# Design review: an antibody Fv against a Streptomyces cytoplasmic protein

The target is a cytoplasmic protein from an unclassified Streptomyces, or possibly one domain of it: MNSPLPGESGCELMERLAEDLRKSIKKTEKQAADLAHRIAVLEAQSPPDEQQIKALKQTLAVVEAKLEEERRALADLETVISENC

The starting Fv, numbered sequentially along each chain: VH: QVQLVQSGAEVKKPGASVKVSCKASGYTITDHYMHWVRQAPGQGLEWIGEFLANLNIINYNEKFKSKATMTVDTSTNTAYMELSSLRSEDTAVYYCASDDEDSKGIYFAYWGQGTLVTVSS VL: DIQMTQSPSSLSASVGDRVTITCSASSSVKNTYWYQQKPGKAPKLLIYDTDSLQSGVPSRFSGSGSGTDYTFTISSLQPEDIATYYCQQINKLPWTFGQGTKVEIK

Co-folded model of the target and the binder:
């Protein structure tokens, strides 16, 4: 959604993109929390399923990297908005 | 408003299969856990399994691992559970249940109305 | 599997009575969750994380406990509270429910 809507200013576009990022960040945070909870549950089992735990931890690392990327993108966008709008 | 609407009652003979559907509205099914729960007549609740499609998390209760298969269809926002090799003890109401943002996959915030599957010879 | 054992299996009480249901886990759990099921209906979540009230649930419902021993309370029983109540754990796979407690009005 990087294209302006009809009648949308550059500042209005950037504000909409920032709001879209905030929504995506909330979704990514839920994904991380979901994975963290299931990993903790699996680690508490006797014996733990080490293969599934490893796979979920790899997925969590990818989700956490995505979250950091999204947070950085939002921070950069908010700076641009603050300086130009 | 999240709603889970399940397919209608089924009557099956032993050895057959059945596929129960759970259509979600008000959210995107692939972003949330979908749980399946059964309740035999006059009995309590028994967890069958969970599926979270976007994160490829699939866990079955071991009791049902060879009986039940969970899938989702993202284009119709619908979850499915197929029960194979039906026996009379598989007669039950089958529920789908889902988390929400606040539950974080922990508790079953929304429930379908249930689907009665009757297996009789 | 963690067994969740509810007590009593059934009870009968008068409108306005305080009703208490216990849920005992076969090993320690972090939280319990409580559901109400009316005849012919799906279960409805009432209490999450042991003592938190789900949105839209009347304040007469409450929960407490820790470790293996948990309690669900209806402070003043109402006619619409006739139902079966289930506790649940999600601490260790498979997720398990209590066997249920049927609540009736005298």
């Amino acid at each position: 959604m990087n294209s302006p809507l009809p009648g949308e200013s550059g500042c209005e576009l950037m504000e909409r993109l920032a709001e879209d990022l905030r929504k995506s960040i909330k979704k990514t945070e839920k994904q991380a929390a979901d994975l963290a909870h299931r990993i903790a549950v699996l680690e508490a089992q006797s014996p733990p399923d080490e293969q599934q735990i490893k796979a979920l931890k790899q997925t969590l690392a990818v989700v956490e990297a995505k979250l950091e990327e999204e947070r950085r993108a939002l921070a950069d966008l908010e700076t641009v908005i603050s300086e130009n709008c | 408003q999240v709603q889970l609407v399940q397919s209608g009652a089924e009557v099956k003979k032993p050895g057959a299969s059945v596929k129960v559907s759970c259509k979600a509205s008000g959210y995107t099914i692939t972003d949330h856990y979908m749980h399946w729960v059964r309740q035999a007549p006059g009995q309590g609740l028994e967890w069958i399994g969970e599926f979270l499609a976007n994160l490829n998390i699939i866990n079955y209760n071991e009791k049902f691992k060879s009986k039940a298969t969970m899938t989702v269809d993202t284009s119709t926002n619908t979850a499915y559970m197929e029960l194979s090799s039906l026996r009379s003890e598989d007669t039950a109401v089958y529920y789908c249940a889902s988390d929400d943002e606040d539950s974080k996959g922990i508790y079953f915030a929304y429930w379908g109305q249930g689907t009665l599957v009757t297996v009789s010879s | 599997d963690i067994q969740m054992t509810q007590s009593p299996s059934s009870l009968s009480a008068s409108v306005g009575d305080r009703v208490t249901i216990t849920c005992s886990a076969s090993s320690s759990v972090k939280n319990t969750y409580w559901y109400q099921q009316k005849p012919g209906k799906a279960p409805k979540l009432l209490i999450y994380d042991t003592d938190s009230l789900q949105s839209g649930v009347p304040s007469r419902f409450s929960g407490s406990g820790s470790g293996t021993d948990y309690t669900f309370t209806i402070s003043s029983l109402q006619p619409e509270d006739i139902a079966t109540y289930y506790c649940q754990q999600i601490n260790k796979l498979p997720w398990t429910f209590g066997q249920g407690t049927k609540v009736e009005i005298k």

All structures and binding effects here come from computation, not measurement.

## 1. VH E101V

Were the binder to take on VH E101V, the predicted result would be a loss of binding. The edit replaces a CDR-H3 carboxylate with a branched hydrophobe. Neither design has a reliable pose, so contacts cannot explain the loss. The starting Fv remains the incumbent.

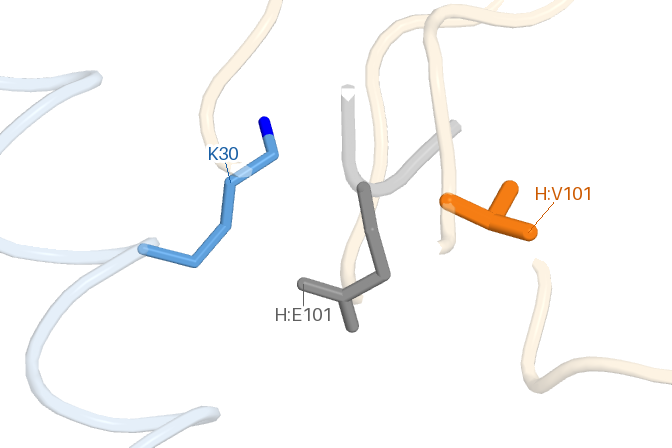
VH E101V, with the old side chain in gray, the new one in orange and target Lys30 in blue. Throughout, dashed lines are the polar contacts of just the one model drawn; the text follows the consensus of the predictions, so the two can differ.

## 2. VH L55F + G105S

Edited by VH L55F + G105S, the binder is expected to bind less strongly. CDR-H2 gains an aromatic ring and CDR-H3 loses a flexible glycine. Either could be responsible, and the docking is too uncertain to say. Both are dropped.

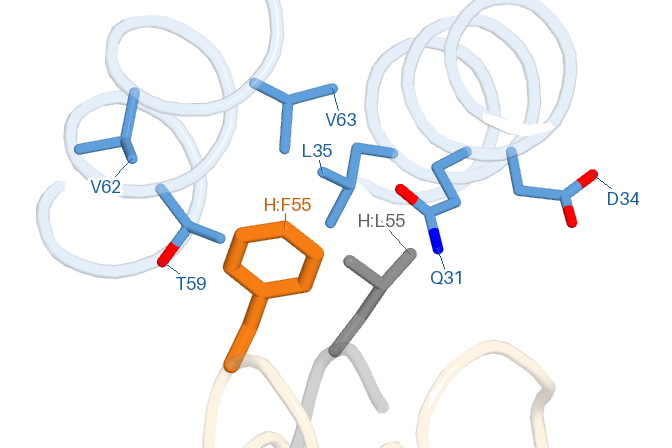
VH L55F, with target Gln31, Asp34, Leu35, Thr59, Val62 and Val63.

## 3. VH D99Q

Relative to the incumbent, VH D99Q is predicted to be detrimental. Glutamine removes a negative charge from CDR-H3 and lengthens the side chain. With the pose unsettled, this mutant cannot separate the two effects.

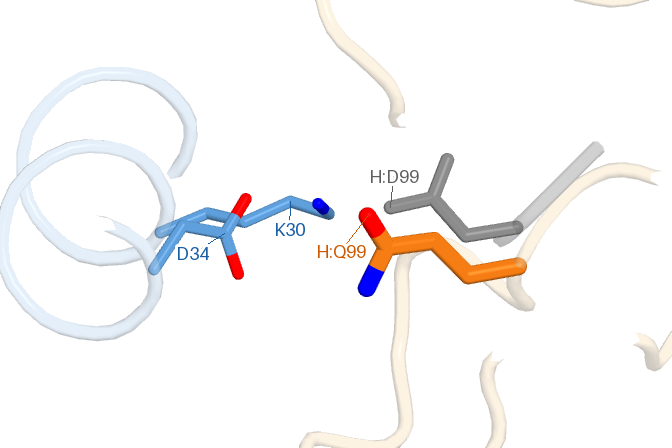
VH D99Q, with target Lys30 and Asp34.

## 4. VH D99N

The computed effect of VH D99N is weaker binding. Asparagine keeps roughly the size of aspartate without its charge. Since both amides lose ground, the carboxylate itself probably matters, though no partner can be assigned from these uncertain poses.

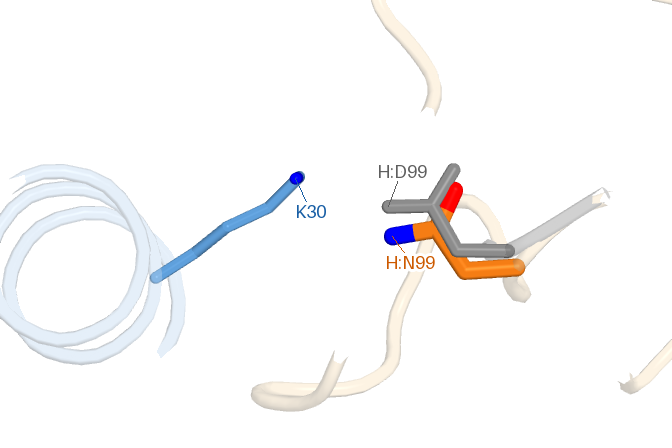
VH D99N, with target Lys30 and the old binder laid onto the new pose.

## 5. VH D31E

Were the binder to take on VH D31E, predicted binding would be about the same. This CDR-H1 position seems to tolerate a longer acid, but the binding mode stays unresolved and the incumbent keeps VH Asp31.

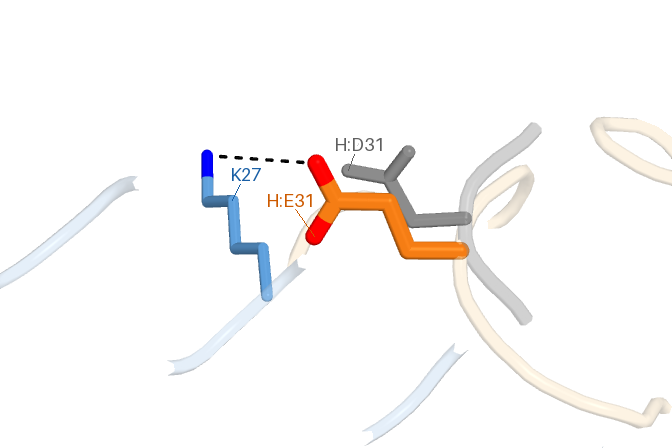
VH D31E, with target Lys27.

## 6. VH D100S

With VH D100S, the binder is expected to hold the target less strongly. A small hydroxyl replaces another CDR-H3 carboxylate. There are no trustworthy contacts to account for the loss.

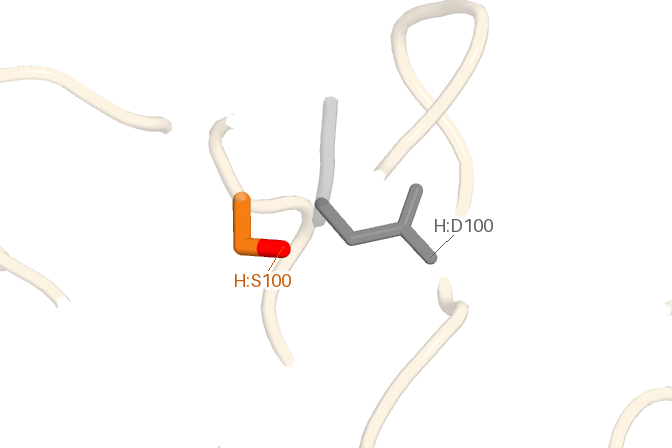
VH D100S, with no target residue near enough to draw.

## 7. VH D100H

VH D100H is modelled as detrimental relative to the incumbent. Both a small polar group and a larger ring fall short of aspartate, suggesting that its charge or its influence on loop shape is useful. The pose is again uncertain.

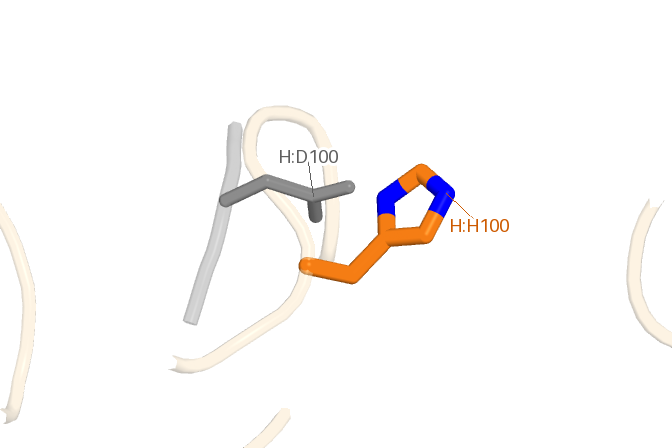
VH D100H, with no target residue near enough to draw.

## 8. VH I106M

The predicted effect of VH I106M is that binding weakens. Methionine keeps this CDR-H3 position hydrophobic but is more flexible. Isoleucine's branching may help shape the loop, although no dependable pose supports that inference.

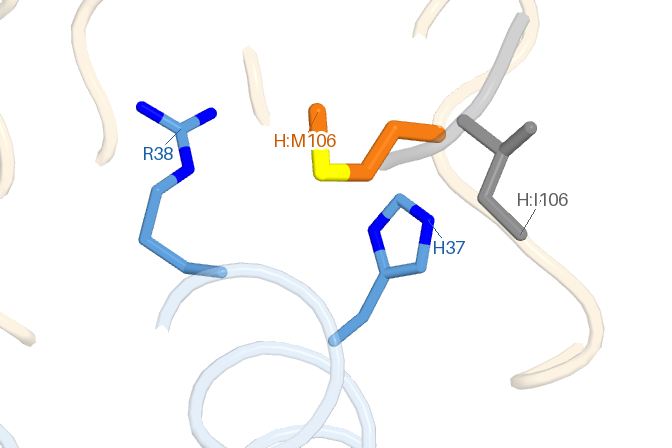
VH I106M, with target His37 and Arg38.

## 9. VH E50W

Were the binder to adopt VH E50W, the computed result would be a loss of binding. A bulky indole replaces an acid at the start of CDR-H2. Lost charge and crowding are both plausible causes, and the uncertain docking cannot distinguish them.

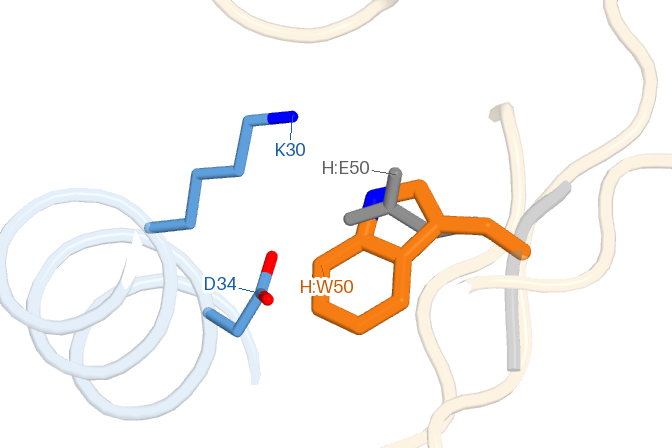
VH E50W, with target Lys30 and Asp34 and the old binder laid onto the new pose.

## 10. VL L93R

If edited by VL L93R, the binder is predicted to bind less strongly. A CDR-L3 hydrophobe becomes a long cation, which is costlier to bury. Whether that matters here is unclear, since neither design is reliably placed.

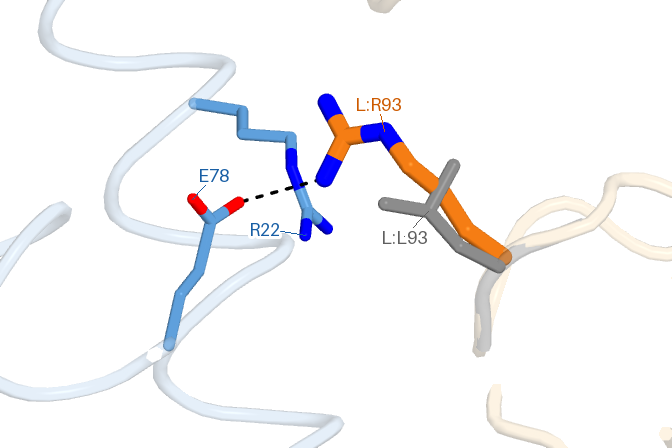
VL L93R, with target Arg22 and Glu78 and the old binder laid onto the new pose.

## 11. VH Y33L + I57R

VH Y33L + I57R is expected to be detrimental to binding. CDR-H1 loses an aromatic ring while CDR-H2 trades a hydrophobe for a positive charge. Neither edit is isolated and the pose remains doubtful. The starting Fv is still the incumbent.

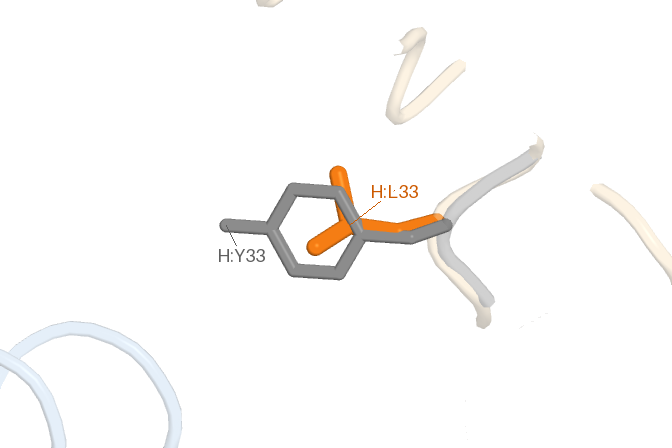
VH Y33L, with the old binder laid onto the new pose and no target residue near enough to draw.

## 12. VH H32Y

The predicted effect of VH H32Y is stronger binding. With histidine at this CDR-H1 position the Fv has no settled placement. With tyrosine it takes up a defined pose, and VH Tyr32 rests against target Lys30.

The larger ring plausibly offers a better surface for the lysine's aliphatic stem. This mutant becomes the incumbent.

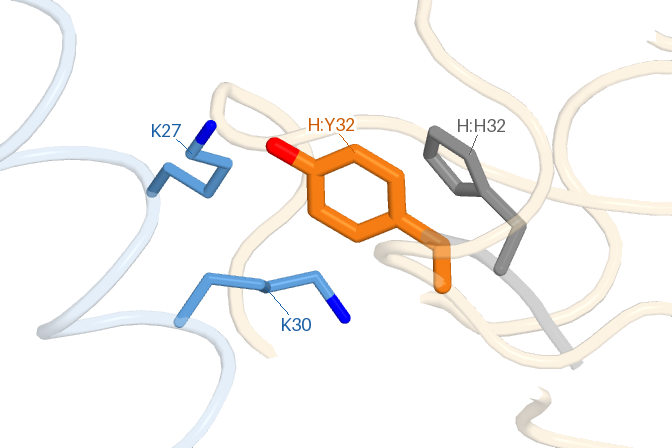
VH H32Y, with target Lys27 and Lys30.

## 13. VH Y107I + VL W95R

Were the incumbent to take on VH Y107I + VL W95R, the predicted result would be a large loss of binding. Before the edits, VH Tyr107 in CDR-H3 lies against target His37, and VL Trp95 in CDR-L3 covers target His37, Arg38 and Val41. Afterwards, the Fv can no longer be placed reliably.

Removing both rings probably strips this patch of its packing, and the new arginine may also repel target Arg38. Neither edit can be blamed alone, and both are discarded.

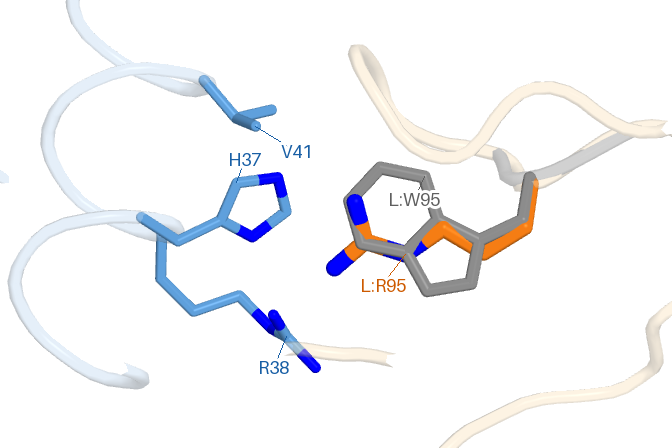
VL W95R, with target His37, Arg38 and Val41 and the mutant laid onto the earlier design's pose.

## 14. VH N54D

Edited by VH N54D, the binder is expected to bind far more strongly. VH Asn54 in CDR-H2 makes no consistent target contact, whereas Asp54 hydrogen-bonds to target Gln31. Packing also spreads: VH Tyr32 now reaches target Lys27, and VH Leu55 meets target Gln31 and Val63.

Aspartate adds negative charge with little change in size, which should suit a helix displaying lysines. The gains elsewhere suggest that CDR-H1 and CDR-H2 seat more closely. The new incumbent carries VH H32Y + N54D.

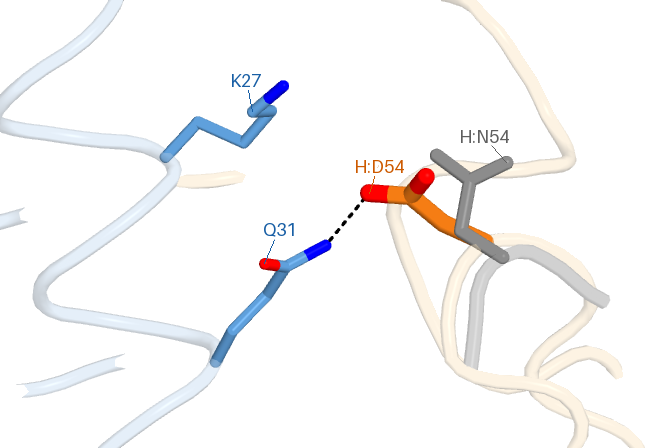
VH N54D, with target Lys27 and Gln31.

## 15. VH Y32N

Relative to the incumbent, VH Y32N is predicted to be strongly detrimental. Tyrosine's packing against target Lys27 and Lys30 gives way to a hydrogen bond from asparagine to Lys30. The backbone of VH Asp100 also bonds to that lysine, and VH Lys104 comes against target Lys30 and Ala33.

However, VH Asp99 loses its salt bridge to target Lys30, and VH Leu55 loses its packing with target Gln31 and Leu35. The ring appears to support an arrangement across the VH loops that the new contacts cannot replace. The incumbent keeps VH Tyr32.

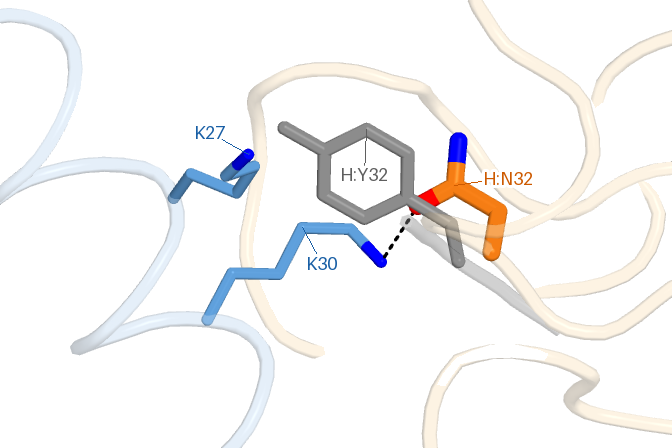
VH Y32N, with target Lys27 and Lys30.

## 16. VL I90W + K92Y

The computed effect of VL I90W + K92Y is that binding strengthens. In CDR-L3, Trp90 retains the backbone hydrogen bond to target His37 but loses the packing that Ile90 makes there. VL Lys92 only grazes target Val41, and Tyr92 lightly brushes both Val41 and Ala44. Elsewhere, VH Tyr107 gains a hydrogen bond to target His37, while VL Trp95 loses its packing against target Arg38.

These mixed changes explain the gain only partly. The new hydrogen bond may help, as may removing a positive charge from a binder facing a basic surface, but neither edit is tested alone. Both are carried forward.

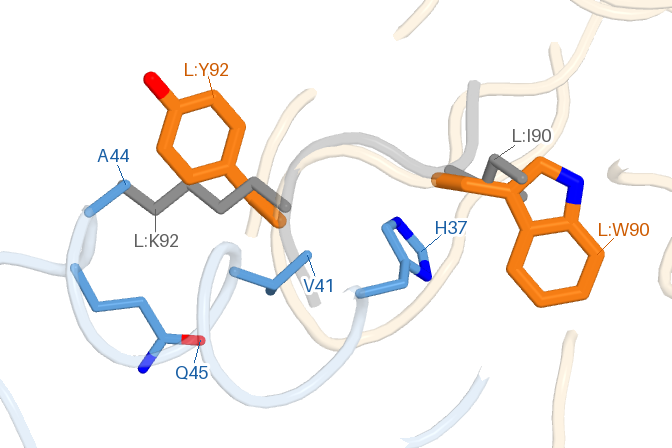
VL I90W + K92Y, with target His37, Val41, Ala44 and Gln45.

## What the target wants from a binder

The best design carries VH H32Y + N54D and VL I90W + K92Y. Its interface is confidently modelled, and its predicted binding is far stronger than that of the starting Fv.

Its sequence: VH: QVQLVQSGAEVKKPGASVKVSCKASGYTITDYYMHWVRQAPGQGLEWIGEFLADLNIINYNEKFKSKATMTVDTSTNTAYMELSSLRSEDTAVYYCASDDEDSKGIYFAYWGQGTLVTVSS VL: DIQMTQSPSSLSASVGDRVTITCSASSSVKNTYWYQQKPGKAPKLLIYDTDSLQSGVPSRFSGSGSGTDYTFTISSLQPEDIATYYCQQWNYLPWTFGQGTKVEIK

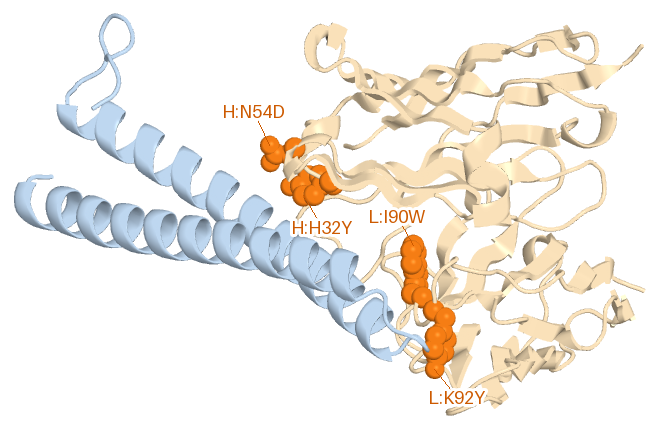
The final complex, with the target in pale blue, the binder in pale orange and side chains that differ from the start as orange spheres.

The predictions favor acids facing the target's basic helical surface. VH Asp102, Asp54, Asp99 and Glu50 form salt bridges with target Lys26, Lys27, Lys30 and Arg38, respectively. VH Asp99 sits near the like charge of target Asp34, yet both amide replacements fare worse. Target Gln31 hydrogen-bonds with VH Asp54 and, through a backbone bond, with VH Asp31, while target Gln52 bonds with VH Asn59.

They also favor aromatic rings along that helix: VH Tyr32 against target Lys27 and Lys30, VH Tyr33 against Asp34 and Arg38, VH Tyr107 at His37, and VL Trp95 at Val41. VL Trp90 and Tyr92 are favored as a pair. Aliphatic side chains cover the hydrophobic spots, with VH Leu55 and Ile57 sharing target Leu35, Leu56, Thr59 and Val63, and VL Leu93 meeting Val41.

The predictions argue most strongly against shrinking VH Tyr32 to asparagine and against replacing VH Tyr107 and VL Trp95 together. They also disfavor neutralizing the acids at VH 50, 99, 100 and 101, methionine at VH 106, and every mutant that introduces arginine, although most of that evidence comes from designs whose poses are uncertain.